Substitutions in a minibinder against a Streptomyces glyoxalase

The target, a glyoxalase from Streptomyces: MTARVRGIDHIGLTVPDLEAATRFLVEALGAEVLYDTLPAGQGPVGGPETEQRLGVPPGTRQLAIRMLALPDGPGLELFAYDPPGRTPALPSDLGWQHLALYVDDLDAARDQAVEAGALPLAPPHPLPGPEAGPANRFAYLRTPWGSTLELVTYPDPQPYERETARRRWRPARD

The starting minibinder, 67 residues long: SEAEARLREIEADPDLIEEAFALMRKLFRYLKAREGTPEANSPETREARRLFERATARSLRVLAESQ

All structures here were computed rather than measured, as was every verdict on whether binding strengthened, weakened or held.

The first mutant combined R29L, S59D and Q67A. The binder's Arg29 formed a salt bridge with the target's Glu115, Ser59 lay against target Leu119, and Gln67 grazed target residues 85 to 87. Predicted affinity fell, and the starting sequence remained the working design. The complex could not be modelled reliably, but putting a charge beside a leucine and removing a salt bridge were both plausible costs.

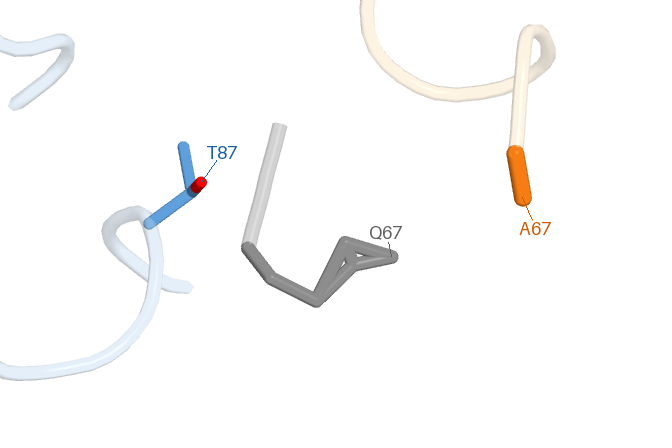
Q67A near target Thr87, overlaid on the earlier pose, with the old side chain gray, the new one orange and target residues blue. The close-ups each come from a single predicted structure, whose polar contacts are dashed; a bond that most other predictions lack is treated as absent in the text.

Next came F28E and L60F. Phe28 rested on the target's Asp111 and Val114, and Leu60 on its Leu121 and Arg142. The predicted effect was negative, with no dependable binding mode. Glutamate at 28 would exchange a nonpolar ring for a charge likely to repel Asp111, though the bulkier Phe60 may have contributed.

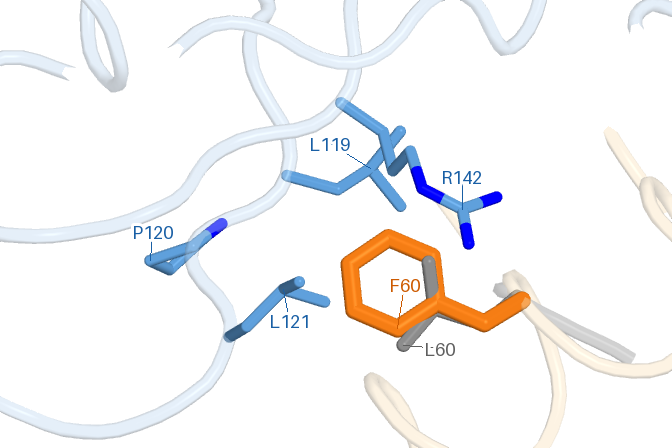
L60F overlaid on the earlier pose, with target Leu119, Pro120, Leu121 and Arg142.

M24F, K32L and F52W altered three contacts: Met24 with target Leu119 and Pro120, Lys32 with target Asp111 through a salt bridge, and Phe52 with Pro120. Together they lowered predicted affinity and left the pose uncertain. Two larger rings may have crowded Pro120, and leucine could not replace the lysine's charge.

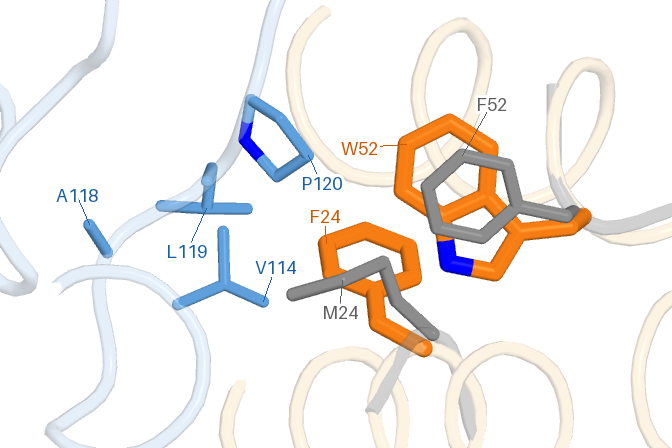
M24F and F52W overlaid on the earlier pose, near target Val114, Leu119 and Pro120.

F28W and R29Y changed the neighbours that met the target's helix, Phe28 at Asp111 and Val114 and Arg29 at Glu115. Predicted affinity dropped. Without a trustworthy model, I could only suspect that tryptophan was too large or that tyrosine was a poor partner for the acid.

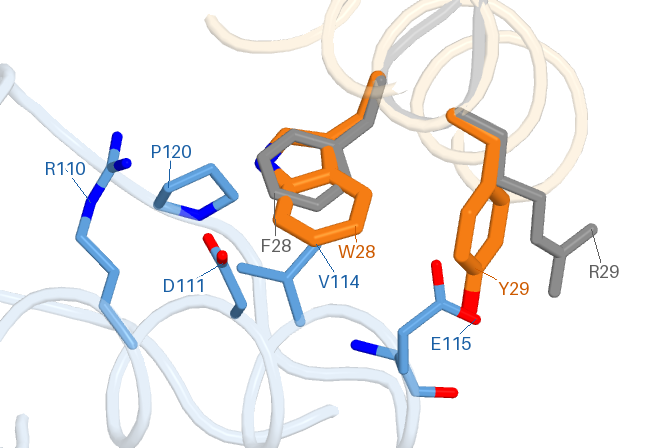
F28W and R29Y overlaid on the earlier pose, facing target Asp111, Val114 and Glu115.

R25Y and Q67H replaced two lightly engaged residues, Arg25 near target Val114 and Gly117 and Gln67 near the target's Thr87 loop. The pair had a negative predicted effect and gave no clear placement. Such faint starting contacts did not explain the loss.

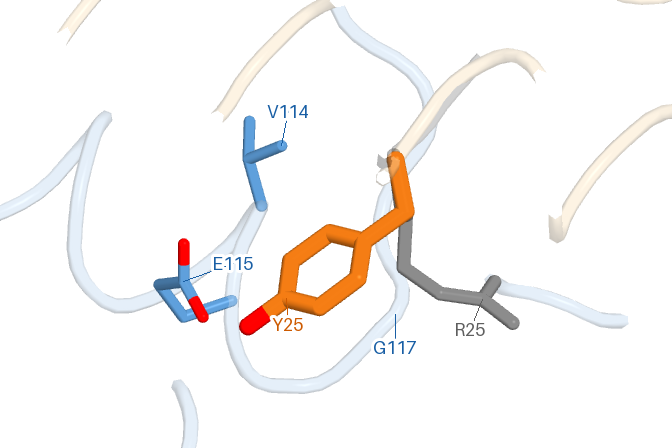
R25Y overlaid on the earlier pose, beside target Val114, Glu115 and Gly117.

Another mutant paired F52I, at the contact with target Pro120, with Q67E, beside the target's Thr87 loop. Predicted affinity declined, and the docking was unreliable. Isoleucine may have lacked the ring's reach, or the new acid may have been unwelcome near the target's Asp93.

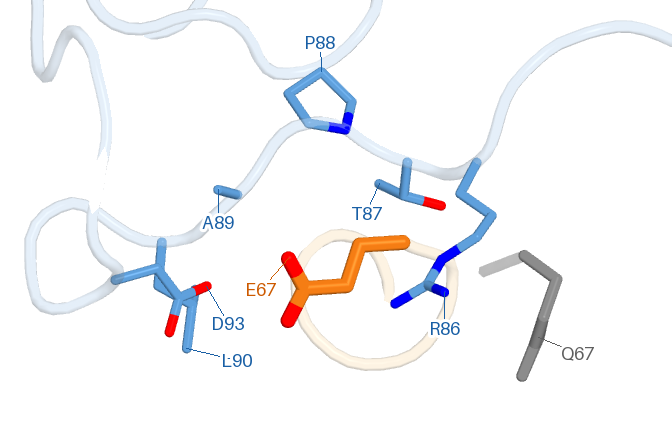
Q67E overlaid on the earlier pose, near target residues Arg86 to Leu90 and Asp93.

L63T and A64T lay in the binder's third helix, where Leu63 covered target Trp145 and Gly146 and Ala64 brushed target Thr87. The predicted effect was negative, without a secure pose. Threonine offers less nonpolar surface than leucine, and two consecutive β-branched residues may have unsettled the helix.

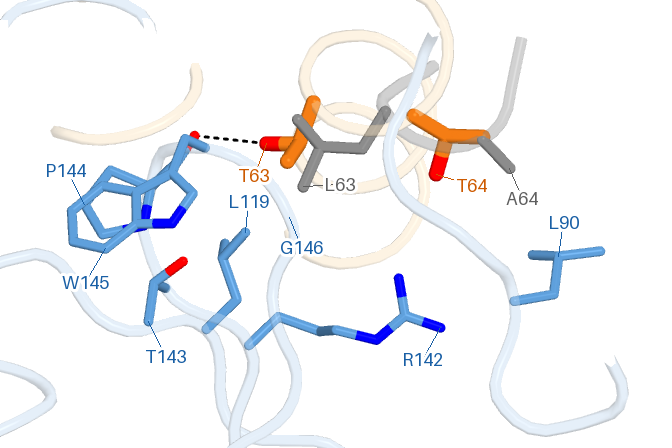
L63T and A64T with target Leu90, Leu119 and Arg142 to Gly146.

D13N, A20G and E39D involved binder residues with no consistent target contact. Predicted affinity was essentially unchanged, and the substitutions were not kept. The new residues also stayed clear of the target, which probably accounted for the tolerance.

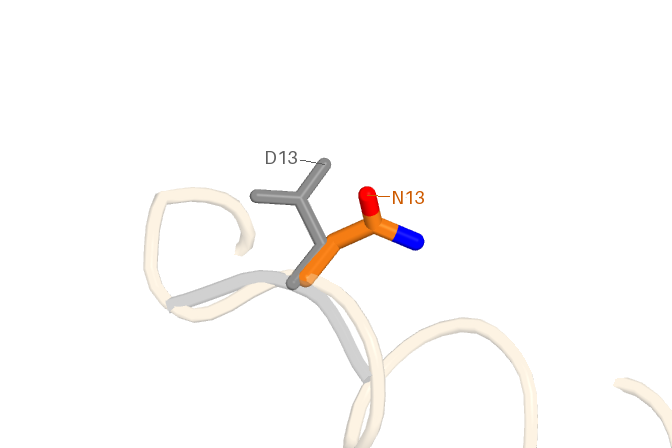
D13N, with the old binder overlaid on the new pose and no target residue close enough to draw.

F21M, R29Y and S66N followed. Phe21 sat against target Leu119 and Pro144, Arg29 paired with target Glu115, and Ser66 had no lasting partner. Predicted affinity fell, and no convincing complex emerged. Every replacement of Arg29 so far had accompanied a loss, hinting that its charge helped in this pose, although it had never been changed alone.

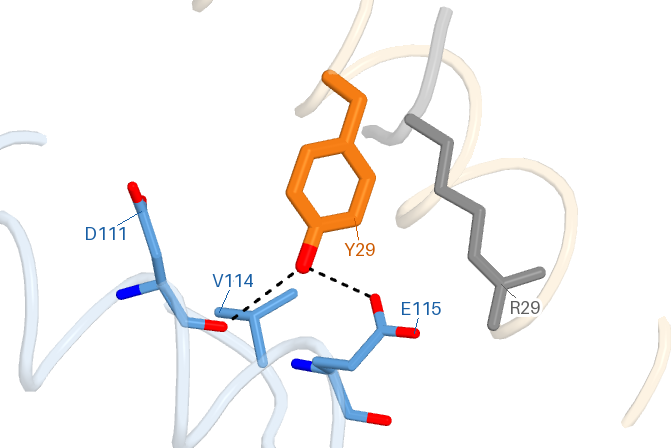
R29Y with target Asp111, Val114 and Glu115.

F21M returned with R25P and F28A, all in the second helix. Phe21 contacted target Leu119 and Pro144, Arg25 skimmed Val114 and Gly117, and Phe28 covered Asp111 and Val114. The predicted effect was negative and the pose unresolved. Proline probably disturbed the helix, while alanine would leave most of the ring's space empty.

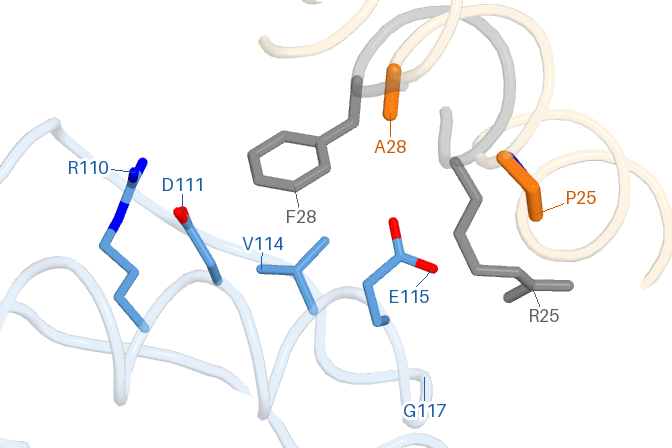
F28A and R25P overlaid on the earlier pose, near target Asp111, Val114, Glu115 and Gly117.

S59A, A64E and S66Q fell along the third helix, where Ser59 touched target Leu119, Ala64 just reached target Thr87, and Ser66 had no regular contact. Predicted affinity rose, and this mutant became the working design. Ala59 kept the Leu119 contact, Glu64 lightly met Thr87 and Leu90, and Gln66 brushed Thr87. Alanine suits both a helix and a leucine neighbour, and the longer side chains may have helped reach the target's loop, but their shares could not be separated.

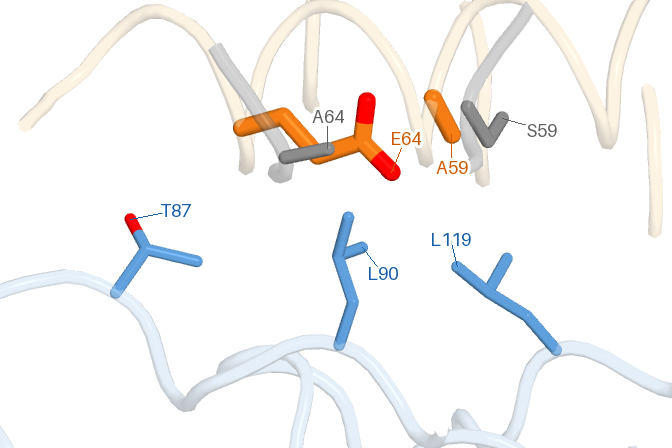
A64E and S59A with target Thr87, Leu90 and Leu119.

On that background, F28A and T56D replaced the ring over target Asp111 and Val114 and a threonine against target Leu119. Predicted affinity fell sharply, leaving no credible pose. Losing the ring's packing while pressing a carboxylate against leucine could have weakened both helices' contacts at once.

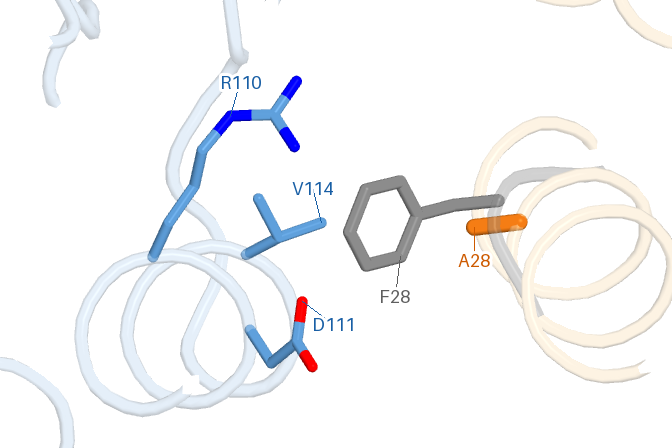
F28A overlaid on the earlier pose, with target Arg110, Asp111 and Val114.

E18P, E64A and E65D removed three binder glutamates, of which only Glu64 touched the target, lightly, at Thr87 and Leu90. The predicted effect was strongly negative, and the binder could not be placed with confidence. The starting design had managed with Ala64, so I suspected the helices as well: proline interrupts backbone hydrogen bonding, and aspartate favors a helix less than glutamate does.

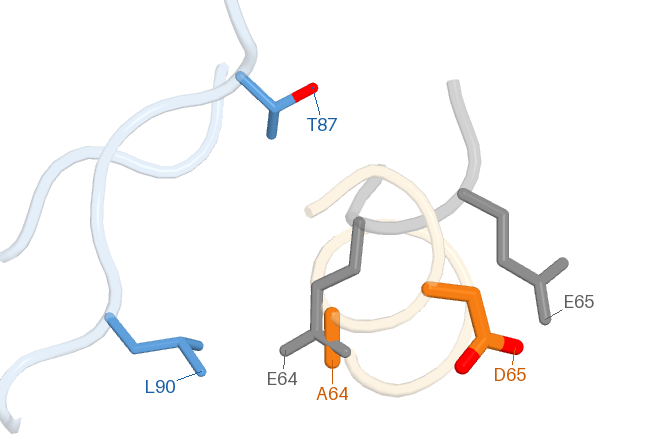
E64A and E65D near target Thr87 and Leu90.

F21I and P38G changed the ring against target Leu119 and Pro144 and a binder loop proline with no persistent contact. Predicted affinity rose substantially, making this the working design. Ile21 met Gly117 and Pro144, while Gly38 remained off the interface. The binder's Met24 gained Gly117, and its Arg25 now lay against Ala116 and hydrogen-bonded to the backbone of Glu115. Meanwhile Arg29 lost its salt bridge and Phe52 left Pro120. The smaller side chain, the more flexible loop, or both may have let the second helix settle differently.

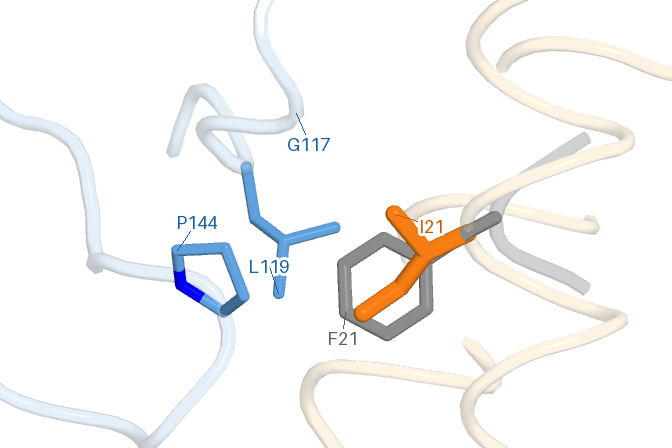
F21I with target Gly117, Leu119 and Pro144.

A12K, I17Y and T56V came next. Ala12 and Ile17 had no stable target partners, while Thr56 lay on the target's Leu119 and Pro120. Predicted affinity held about level, so the working design stayed. Lys12 made no steady contact, Tyr17 hydrogen-bonded to the backbone of target Pro144, and Val56 retained only Pro120. The binder's Met24 picked up Leu119, but its Leu63 lost Trp145. Gains and losses may have cancelled, with valine mimicking threonine's shape.

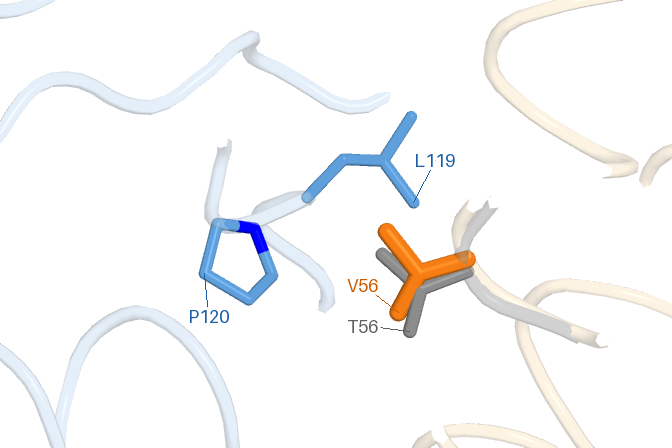
T56V with target Leu119 and Pro120.

L60F, E64S and Q67L altered the binder's C-terminal end. Leu60 contacted target Leu119, Leu121 and Arg142, Glu64 rested on Leu90, and Gln67 lay along Ala89 and Leu90 while hydrogen-bonding to the backbone of Pro88. Predicted affinity dropped steeply. Phe60 kept Leu121 and Arg142 but lost Leu119, Ser64 only grazed Leu90 and Arg142, and Leu67 made just a faint contact with Thr87. The binder's Met24 traded Val114 for Leu119. The hold on the target's loop had probably loosened, since serine is short and a leucine side chain cannot hydrogen-bond.

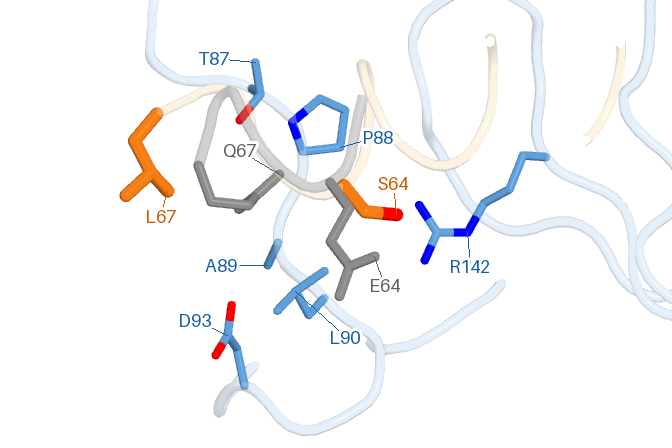
Q67L and E64S near target Thr87 to Leu90, Asp93 and Arg142.

The best design overall carried F21I, P38G, S59A, A64E and S66Q, with a confidently modelled interface and a predicted affinity far above the starting one: SEAEARLREIEADPDLIEEAIALMRKLFRYLKAREGTGEANSPETREARRLFERATARALRVLEEQQ

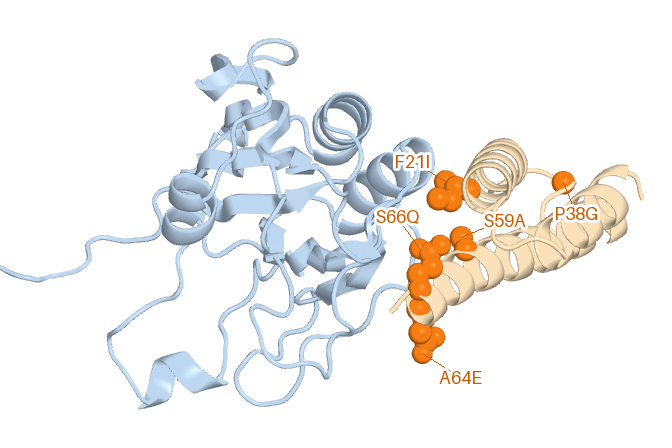
The final complex, with the target pale blue, the binder pale orange and side chains that differ from the start as orange spheres.

The predictions favored a largely nonpolar centre with polar anchors at its edges. On the binder's second helix, that meant a compact Ile21 against target Gly117 and Pro144, Met24 and the Phe28 ring over Val114, Arg25 reaching the Glu115 backbone, and a positive Lys32 opposite Asp111. The Arg29 salt bridge appeared dispensable in the final pose. On the third helix, Phe52 met target Val114, small uncharged residues at 56 and 59 suited Leu119, and leucines at 60 and 63 covered Leu121, Arg142, Trp145 and Gly146. The target's loop from Thr87 to Leu90 was best served by long polar side chains, Glu64 for packing and Gln66 and Gln67 for hydrogen bonds as well.

The predictions disfavored mutants with acids facing Leu119 or Asp111, prolines in the second helix, larger rings at 24, 28, 52 or 60, or any replacement of Phe28 or Gln67 that was tried. Because every mutant carried several substitutions, these preferences remain inferences about individual positions.